Biochemist: The target is a hemerythrin-like domain-containing protein, with this sequence: MKRTKQLQPLSRQHHLGLNLSHHAKECGDNPEEITKHWQILTSYLADMHEHFRIEDNLIVNALLPYQSANPEVASVLATLEKQHRLLYELTTNSDDKITVIQVRKLATSLYDHIRFEERELYPIVGKYLTEEELDAIYKASPDDIKHIDEQR

The starting design is an 87-residue minibinder: MSFIQIFAEIFRRLDEIEDEDERHRVAYKFNKLYAKLKSAGKSKEEQKEKLKQLLISEGVKFKDYDKLLEEIFNILDQDDDYYKLLQ

Predicted structure:
Amino acid sequence: MKRTKQLQPLSRQHHLGLNLSHHAKECGDNPEEITKHWQILTSYLADMHEHFRIEDNLIVNALLPYQSANPEVASVLATLEKQHRLLYELTTNSDDKITVIQVRKLATSLYDHIRFEERELYPIVGKYLTEEELDAIYKASPDDIKHIDEQR
Amino acid sequence: MSFIQIFAEIFRRLDEIEDEDERHRVAYKFNKLYAKLKSAGKSKEEQKEKLKQLLISEGVKFKDYDKLLEEIFNILDQDDDYYKLLQ
């Protein structure tokens, strides 16, 4: 299925996260392996702060007018909020020692979240939003990933 | 260059794979095969050849596979430990 053009920059950011989380789901009990995967996942998520802001502000606000009449919109908005909250909660761990269980939980949650956005959220965004609303999301996306959209 | 930056640069070169699921599978297989060959002490020439055959076998069409792999290995040469997290 063809991805909506204006969402390609955000989708491109998902390539890295999907692969990092897939590898981290297989994290073993080695303390060095645990620490490295945790640092990689949390660093990726910190780098994605603006990505989350675009989704929570621009995408959510643009979809809200459709929510009451369209159960599929209500469903993806509820899932988006839940999954963003879960990722925030998992990354605000104040413990000095990170466990393999925490690494695998974060990895699985991030992997599933990216799959949800690509397979469920973004098709709904493309279905309901106007070209003007989609262009606003594209304009808000980081410039360094936009030029790739127009090649090939 | 950090692990994340290395991964991102490699993944960018797989851009021509338009299908997201296919691109992820190819990138994952690429990383796994690279890590296997690197940990086994295979030469760079053997690593490049095996990875080229992987891309061909997955149906990935590039204009110049040898140039692509040269660019990827220039990136990989910046971190000898990258492969350890891909196993």
């Amino acid at each position: 299925m063809k991805r909506t053009k204006q969402l390609q920059p955000l989708s491109r950011q998902h390539h890295l996260g999907l692969n990092l989380s897939h590898h981290a789901k297989e994290c073993g009990d080695n303390p060095e392996e645990i620490t490295k995967h945790w640092q990689i996942l949390t660093s990726y998520l910190a780098d994605m702060h603006e990505h989350f802001r675009i989704e929570d502000n621009l995408i959510v606000n643009a979809l809200l007018p459709y929510q009451s009449a369209n159960p599929e919109v209500a469903s993806v908005l509820a899932t988006l909020e839940k999954q963003h909250r879960l990722l925030y909660e998992l990354t605000t761990n104040s413990d000095d020692k990170i466990t393999v269980i925490q690494v695998r939980k974060l990895a699985t949650s991030l992997y599933d979240h990216i799959r949800f956005e690509e397979r469920e959220l973004y098709p709904i965004v493309g279905k309901y939003l106007t070209e003007e609303e989609l262009d606003a999301i594209y304009k808000a996306s980081p410039d360094d990933i936009k030029h790739i959209d127009e090649q090939r | 260059m950090s692990f994340i930056q290395i991964f991102a640069e490699i993944f960018r070169r797989l851009d021509e794979i338009e299908d997201e699921d296919e691109r992820h599978r190819v990138a994952y297989k690429f990383n796994k095969l690279y890590a296997k060959l690197k940990s086994a002490g295979k030469s760079k020439e053997e690593q490049k050849e095996k990875l080229k055959q992987l891309l061909i076998s997955e149906g990935v069409k590039f204009k110049d596979y040898d140039k692509l792999l040269e660019e990827i290995f220039n990136i990989l040469d910046q971190d000898d430990d990258y492969y350890k997290l891909l196993q």

Where does it sit?

Structural biologist: Against a mostly helical surface that mixes histidines, hydrophobic side chains and charged groups. All the structures and binding effects here are computed, not measured. Each mutant is made from the working design, the best so far, and replaces it only if it does better.

Biochemist: What happens to binding if we go with R23L?

Structural biologist: It's predicted to get much weaker. R23, in binder helix 2, rests against target H15 and hydrogen bonds to it. Leucine cannot make that bond, which may be why no reliable pose emerges.

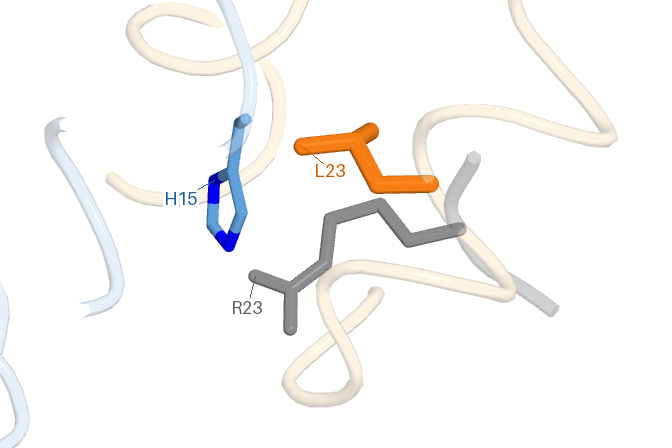
R23L overlaid on the earlier pose near target H15, with the old side chain gray, the new one orange and target residues blue. Dashes in these pictures mark polar contacts in a single prediction; only those that persist from model to model count as bonds in the text.

Biochemist: What's H24Y likely to do to binding?

Structural biologist: Likely diminish it sharply, with no dependable placement predicted. In helix 2, H24 lies against target L18, N19 and H22, hydrogen bonding to the last two. Tyrosine is probably too large to preserve that geometry.

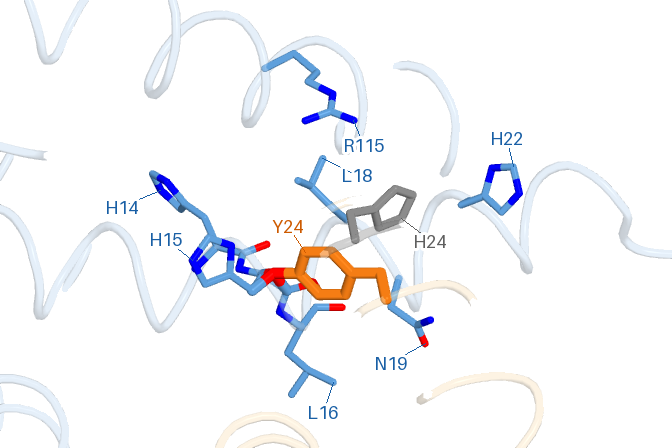
H24Y among target residues including L18, N19 and H22.

Biochemist: Tell me whether the H24T mutant gains or loses affinity.

Structural biologist: It loses a great deal of predicted affinity, and its position is uncertain. Threonine can hydrogen bond but is presumably too short to span target N19 and H22 as histidine does.

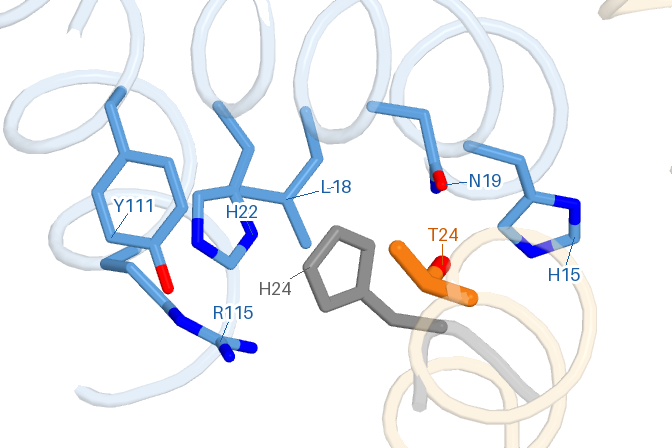
H24T overlaid on the earlier pose near target L18, N19 and H22.

Biochemist: Does L86K bind more tightly than the working design?

Structural biologist: No, far less tightly in the prediction, with no convincing pose. L86, in helix 5, leans on target H23, and a charged side chain may be a poor substitute in that packing role.

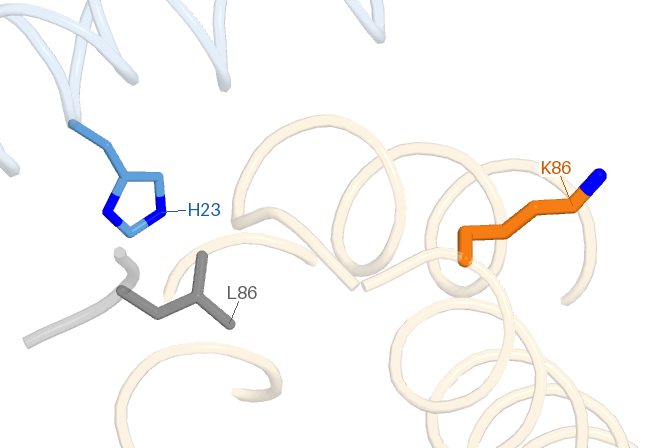
L86K overlaid on the earlier pose beside target H23.

Biochemist: What happens with D15I?

Structural biologist: Modelled binding gets much weaker, and no clear arrangement emerges. D15, in helix 1, only grazes target R12 and R152, so direct contacts explain little. Its negative charge may complement those arginines from a distance.

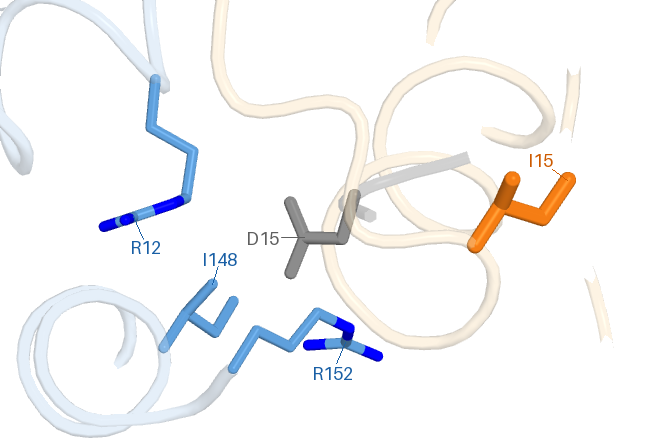
D15I overlaid on the earlier pose near target R12, I148 and R152.

Biochemist: What's A8M likely to do?

Structural biologist: It's expected to enhance binding. A8, in helix 1, hardly reaches target L16, whereas methionine packs against it. The longer, flexible hydrophobic chain plausibly fills spare room. A8M joins the working design.

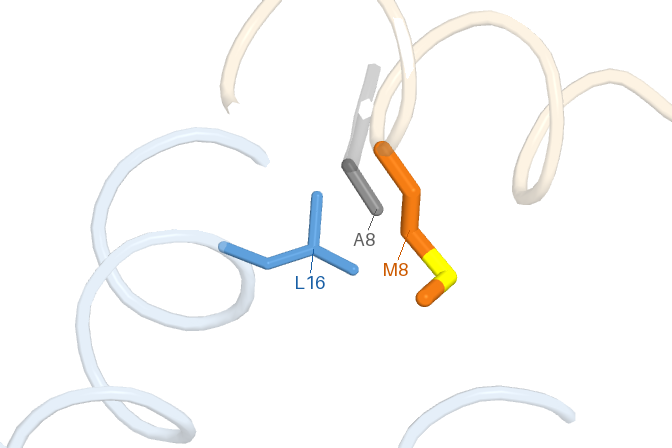
A8M beside target L16.

Biochemist: Does the F3K mutant gain or lose affinity?

Structural biologist: It's predicted to lose heavily. F3, in helix 1, covers target L20 and I40, and with lysine the binder cannot be placed reliably. Bringing a charge onto that hydrophobic patch is probably costly.

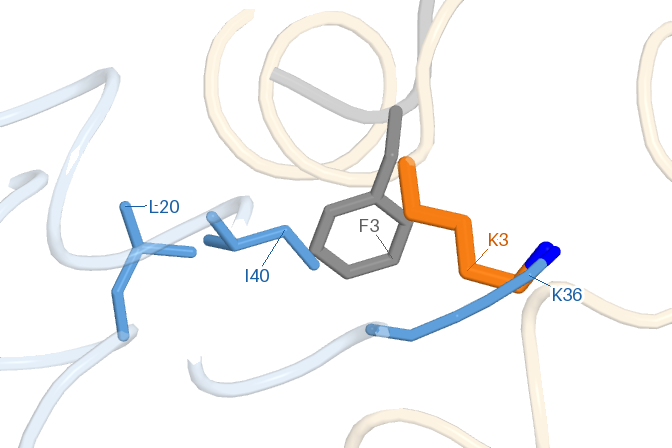
F3K overlaid on the earlier pose near target L20, K36 and I40.

Biochemist: Does H24D bind more tightly than the working design?

Structural biologist: No, less tightly, as modelled. Histidine touches target L18, N19 and H22 and hydrogen bonds to H22. Aspartate keeps L18 but bonds to target H15 instead. The pose shifts, taking binder F3 and I4 off target I40, and binder M8 off target L16. The contacts gained apparently don't compensate.

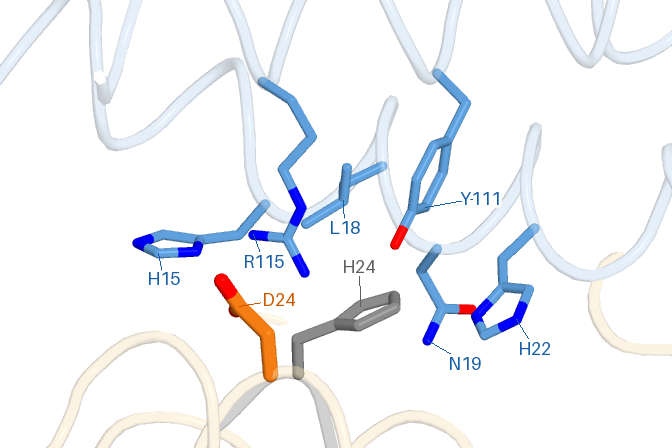
H24D near target H15, L18, N19 and H22.

Biochemist: What happens to binding if we go with Q87N?

Structural biologist: It's predicted to weaken. Q87, in the binder's terminal loop, just brushes target E26, while the shorter asparagine hydrogen bonds to it. That looks like a gain, so the contacts don't explain the result.

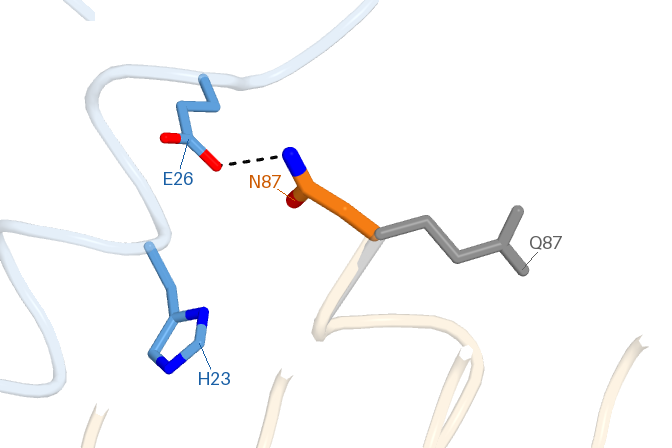
Q87N near target H23 and E26.

Biochemist: What's D15T likely to do?

Structural biologist: Diminish binding, by the prediction. Aspartate here skims target H15, and threonine skims target R152. Neither contact accounts for much, but threonine and isoleucine both remove a negative charge, suggesting that it matters.

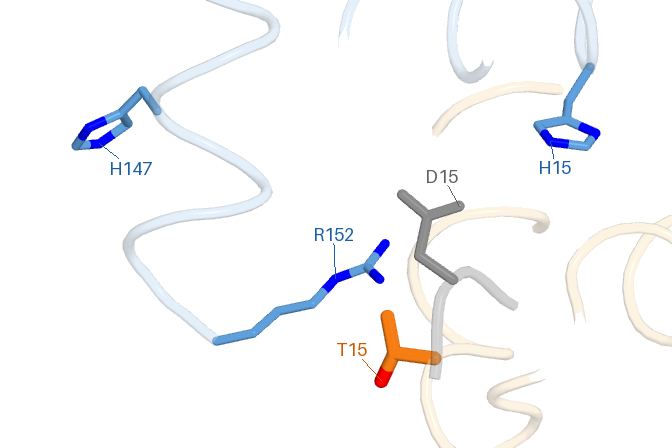
D15T near target H15, H147 and R152.

Biochemist: Tell me whether D21P gains or loses affinity.

Structural biologist: Computed affinity falls steeply, leaving no trustworthy pose. D21 forms salt bridges with target R115 and R119. Proline cannot make them and may also distort helix 2; this mutant doesn't separate those effects.

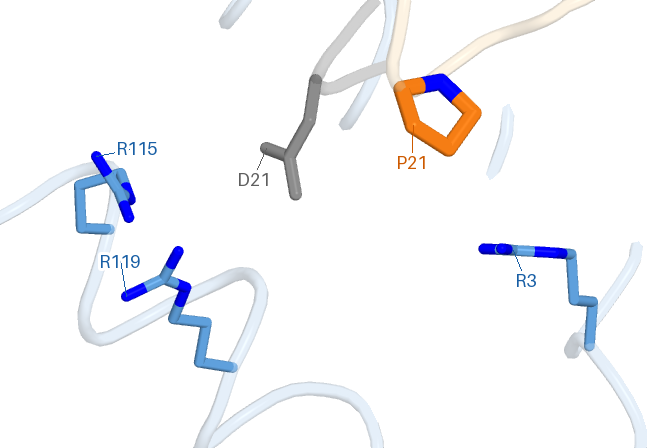
D21P near target R3, R115 and R119.

Biochemist: Does L86F bind more tightly than the working design?

Structural biologist: Yes, it's predicted to. Where leucine meets target H23, phenylalanine settles against target N19 and L20, and the pose shifts. Binder Q5 gains a hydrogen bond to the backbone of target D144, binder F7 reaches target H15, and binder M8 trades target L16 for R12. Binder F3 and I4 leave target I40. The broad ring seems to favor a better overall seating, and L86F is carried forward.

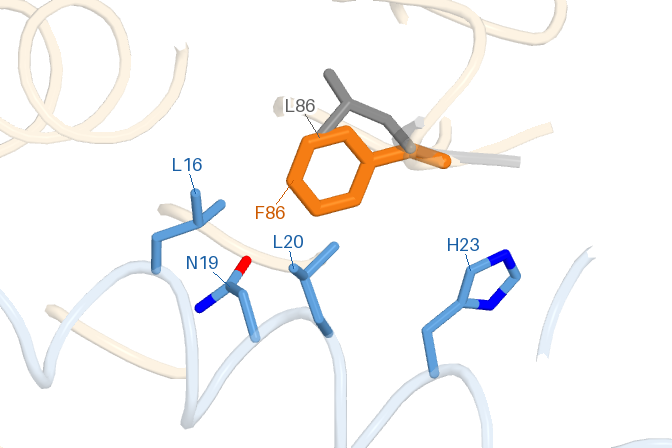
L86F near target L16, N19, L20 and H23, with the old binder overlaid on the new pose.

Biochemist: What happens if we go with F86K?

Structural biologist: Predicted binding gets much weaker, and the placement becomes unclear. The ring that lies on target N19 and L20 is gone. Lysine fares badly whether it replaces leucine or phenylalanine, suggesting this position needs nonpolar surface.

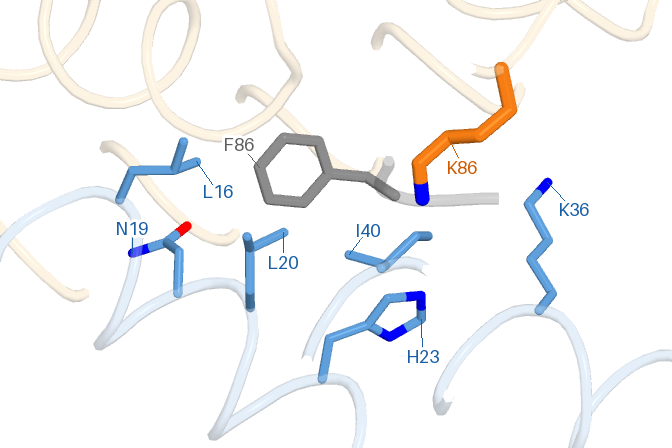
F86K overlaid on the earlier pose near target L16, N19, L20 and H23.

Biochemist: What's F7H likely to do to binding?

Structural biologist: Enhance it greatly, according to the prediction. Both rings, projecting from helix 1, contact target H15, L16 and N19. Elsewhere, binder F86 gains target L16 as binder I4 loses it, and binder M8 leaves target H15. These small differences don't explain so large a gain, though a smaller, polar ring may suit the partly polar surroundings. F7H enters the working design.

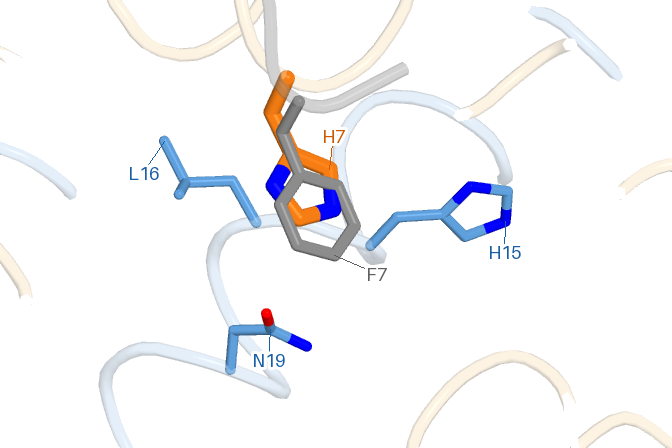
F7H beside target H15, L16 and N19.

Biochemist: Does the F86I mutant gain or lose affinity?

Structural biologist: It's expected to lose a lot. Phenylalanine spans target L16, N19 and L20, while isoleucine sits on target H23. The pose shifts: helix 1 regains some contacts with target L16 and I40, but binder I4 loses target Q13 and Y44, and binder H7 loses target H15. Hydrophobicity alone seems insufficient; the ring's size and shape probably matter.

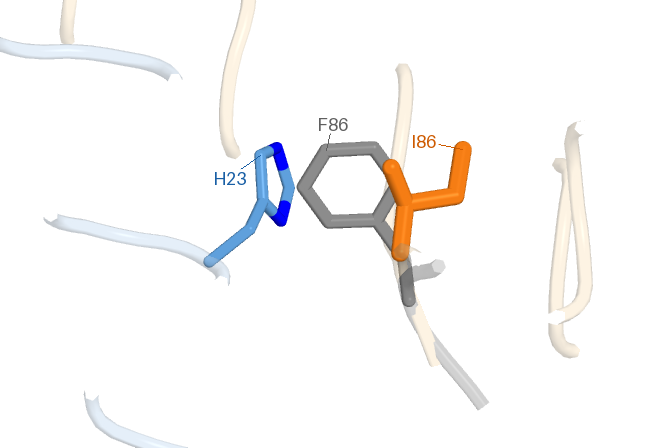
F86I beside target H23, with the old binder overlaid on the new pose.

Biochemist: Does F3P bind more tightly than the working design?

Structural biologist: No, about as tightly in the model, so F3 stays. In the current pose, either residue makes only glancing contact with target L16. Position 3 no longer covers the hydrophobic patch as it does in the design behind F3K, which may explain the tolerance. Proline is also often accepted near a helix's start.

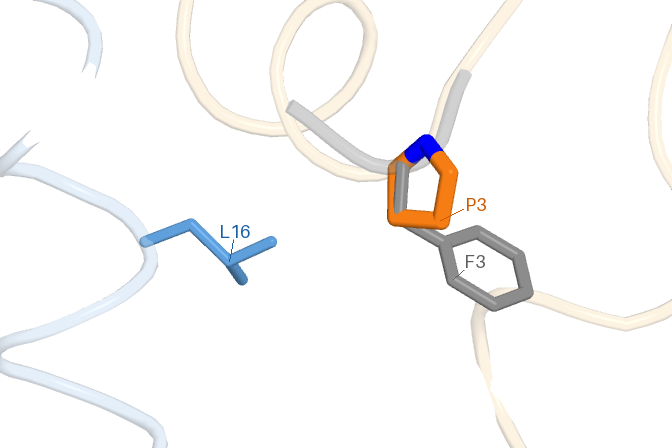
F3P near target L16.

Biochemist: What happens to binding with Y28T?

Structural biologist: It's predicted to get much weaker. Y28, in helix 2, lies along target N19, H22 and H23, with a backbone hydrogen bond to N19 and another bond to target E26. Threonine keeps only the N19 packing, probably for lack of reach. Binder N31 also loses its bond to target N19, and binder F86 leaves target L16. New contacts elsewhere apparently don't make up the difference.

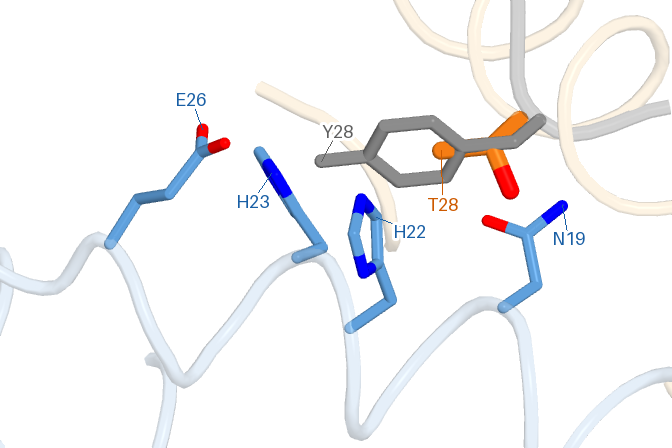
Y28T near target N19, H22, H23 and E26.

Biochemist: Which design comes out best overall?

Structural biologist: The one with the changes A8M, L86F and F7H, predicted to bind far better than the start and with a confidently modelled interface: MSFIQIHMEIFRRLDEIEDEDERHRVAYKFNKLYAKLKSAGKSKEEQKEKLKQLLISEGVKFKDYDKLLEEIFNILDQDDDYYKLFQ

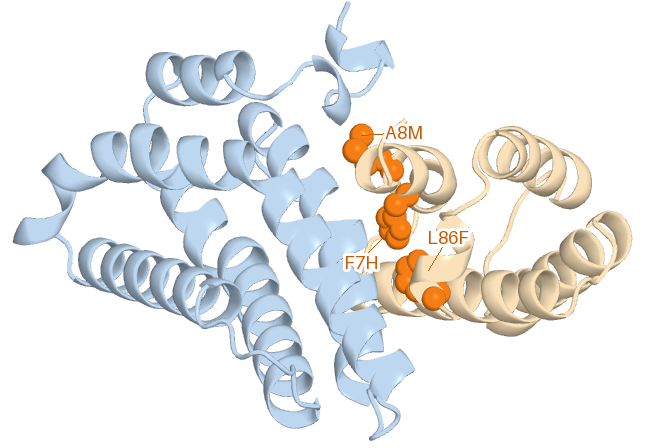
The final complex, with the target pale blue, the binder pale orange and the side chains from F7H, A8M and L86F as orange spheres.

Biochemist: So what does this target want from a binder?

Structural biologist: The predictions favor rings gathered around target N19: histidines at binder positions 7 and 24, tyrosine at 28 reaching target E26, and phenylalanine at 86 covering target L16 and L20. They prefer methionine to alanine at 8, and favor aspartate at 21, facing target R115 and R119. Hydrophobic binder residues I4 and L85, and the salt bridge from binder K32 to target E26, also belong to the modelled interface, though no mutant tests them.

They argue against lysine at 86 or against the target's L20 and I40 patch, proline at 21, smaller side chains at 28 or 86, and replacing binder H24. Even the binder's peripheral D15 and Q87 are best kept, while position 3 tolerates proline once it lies at the edge of the interface.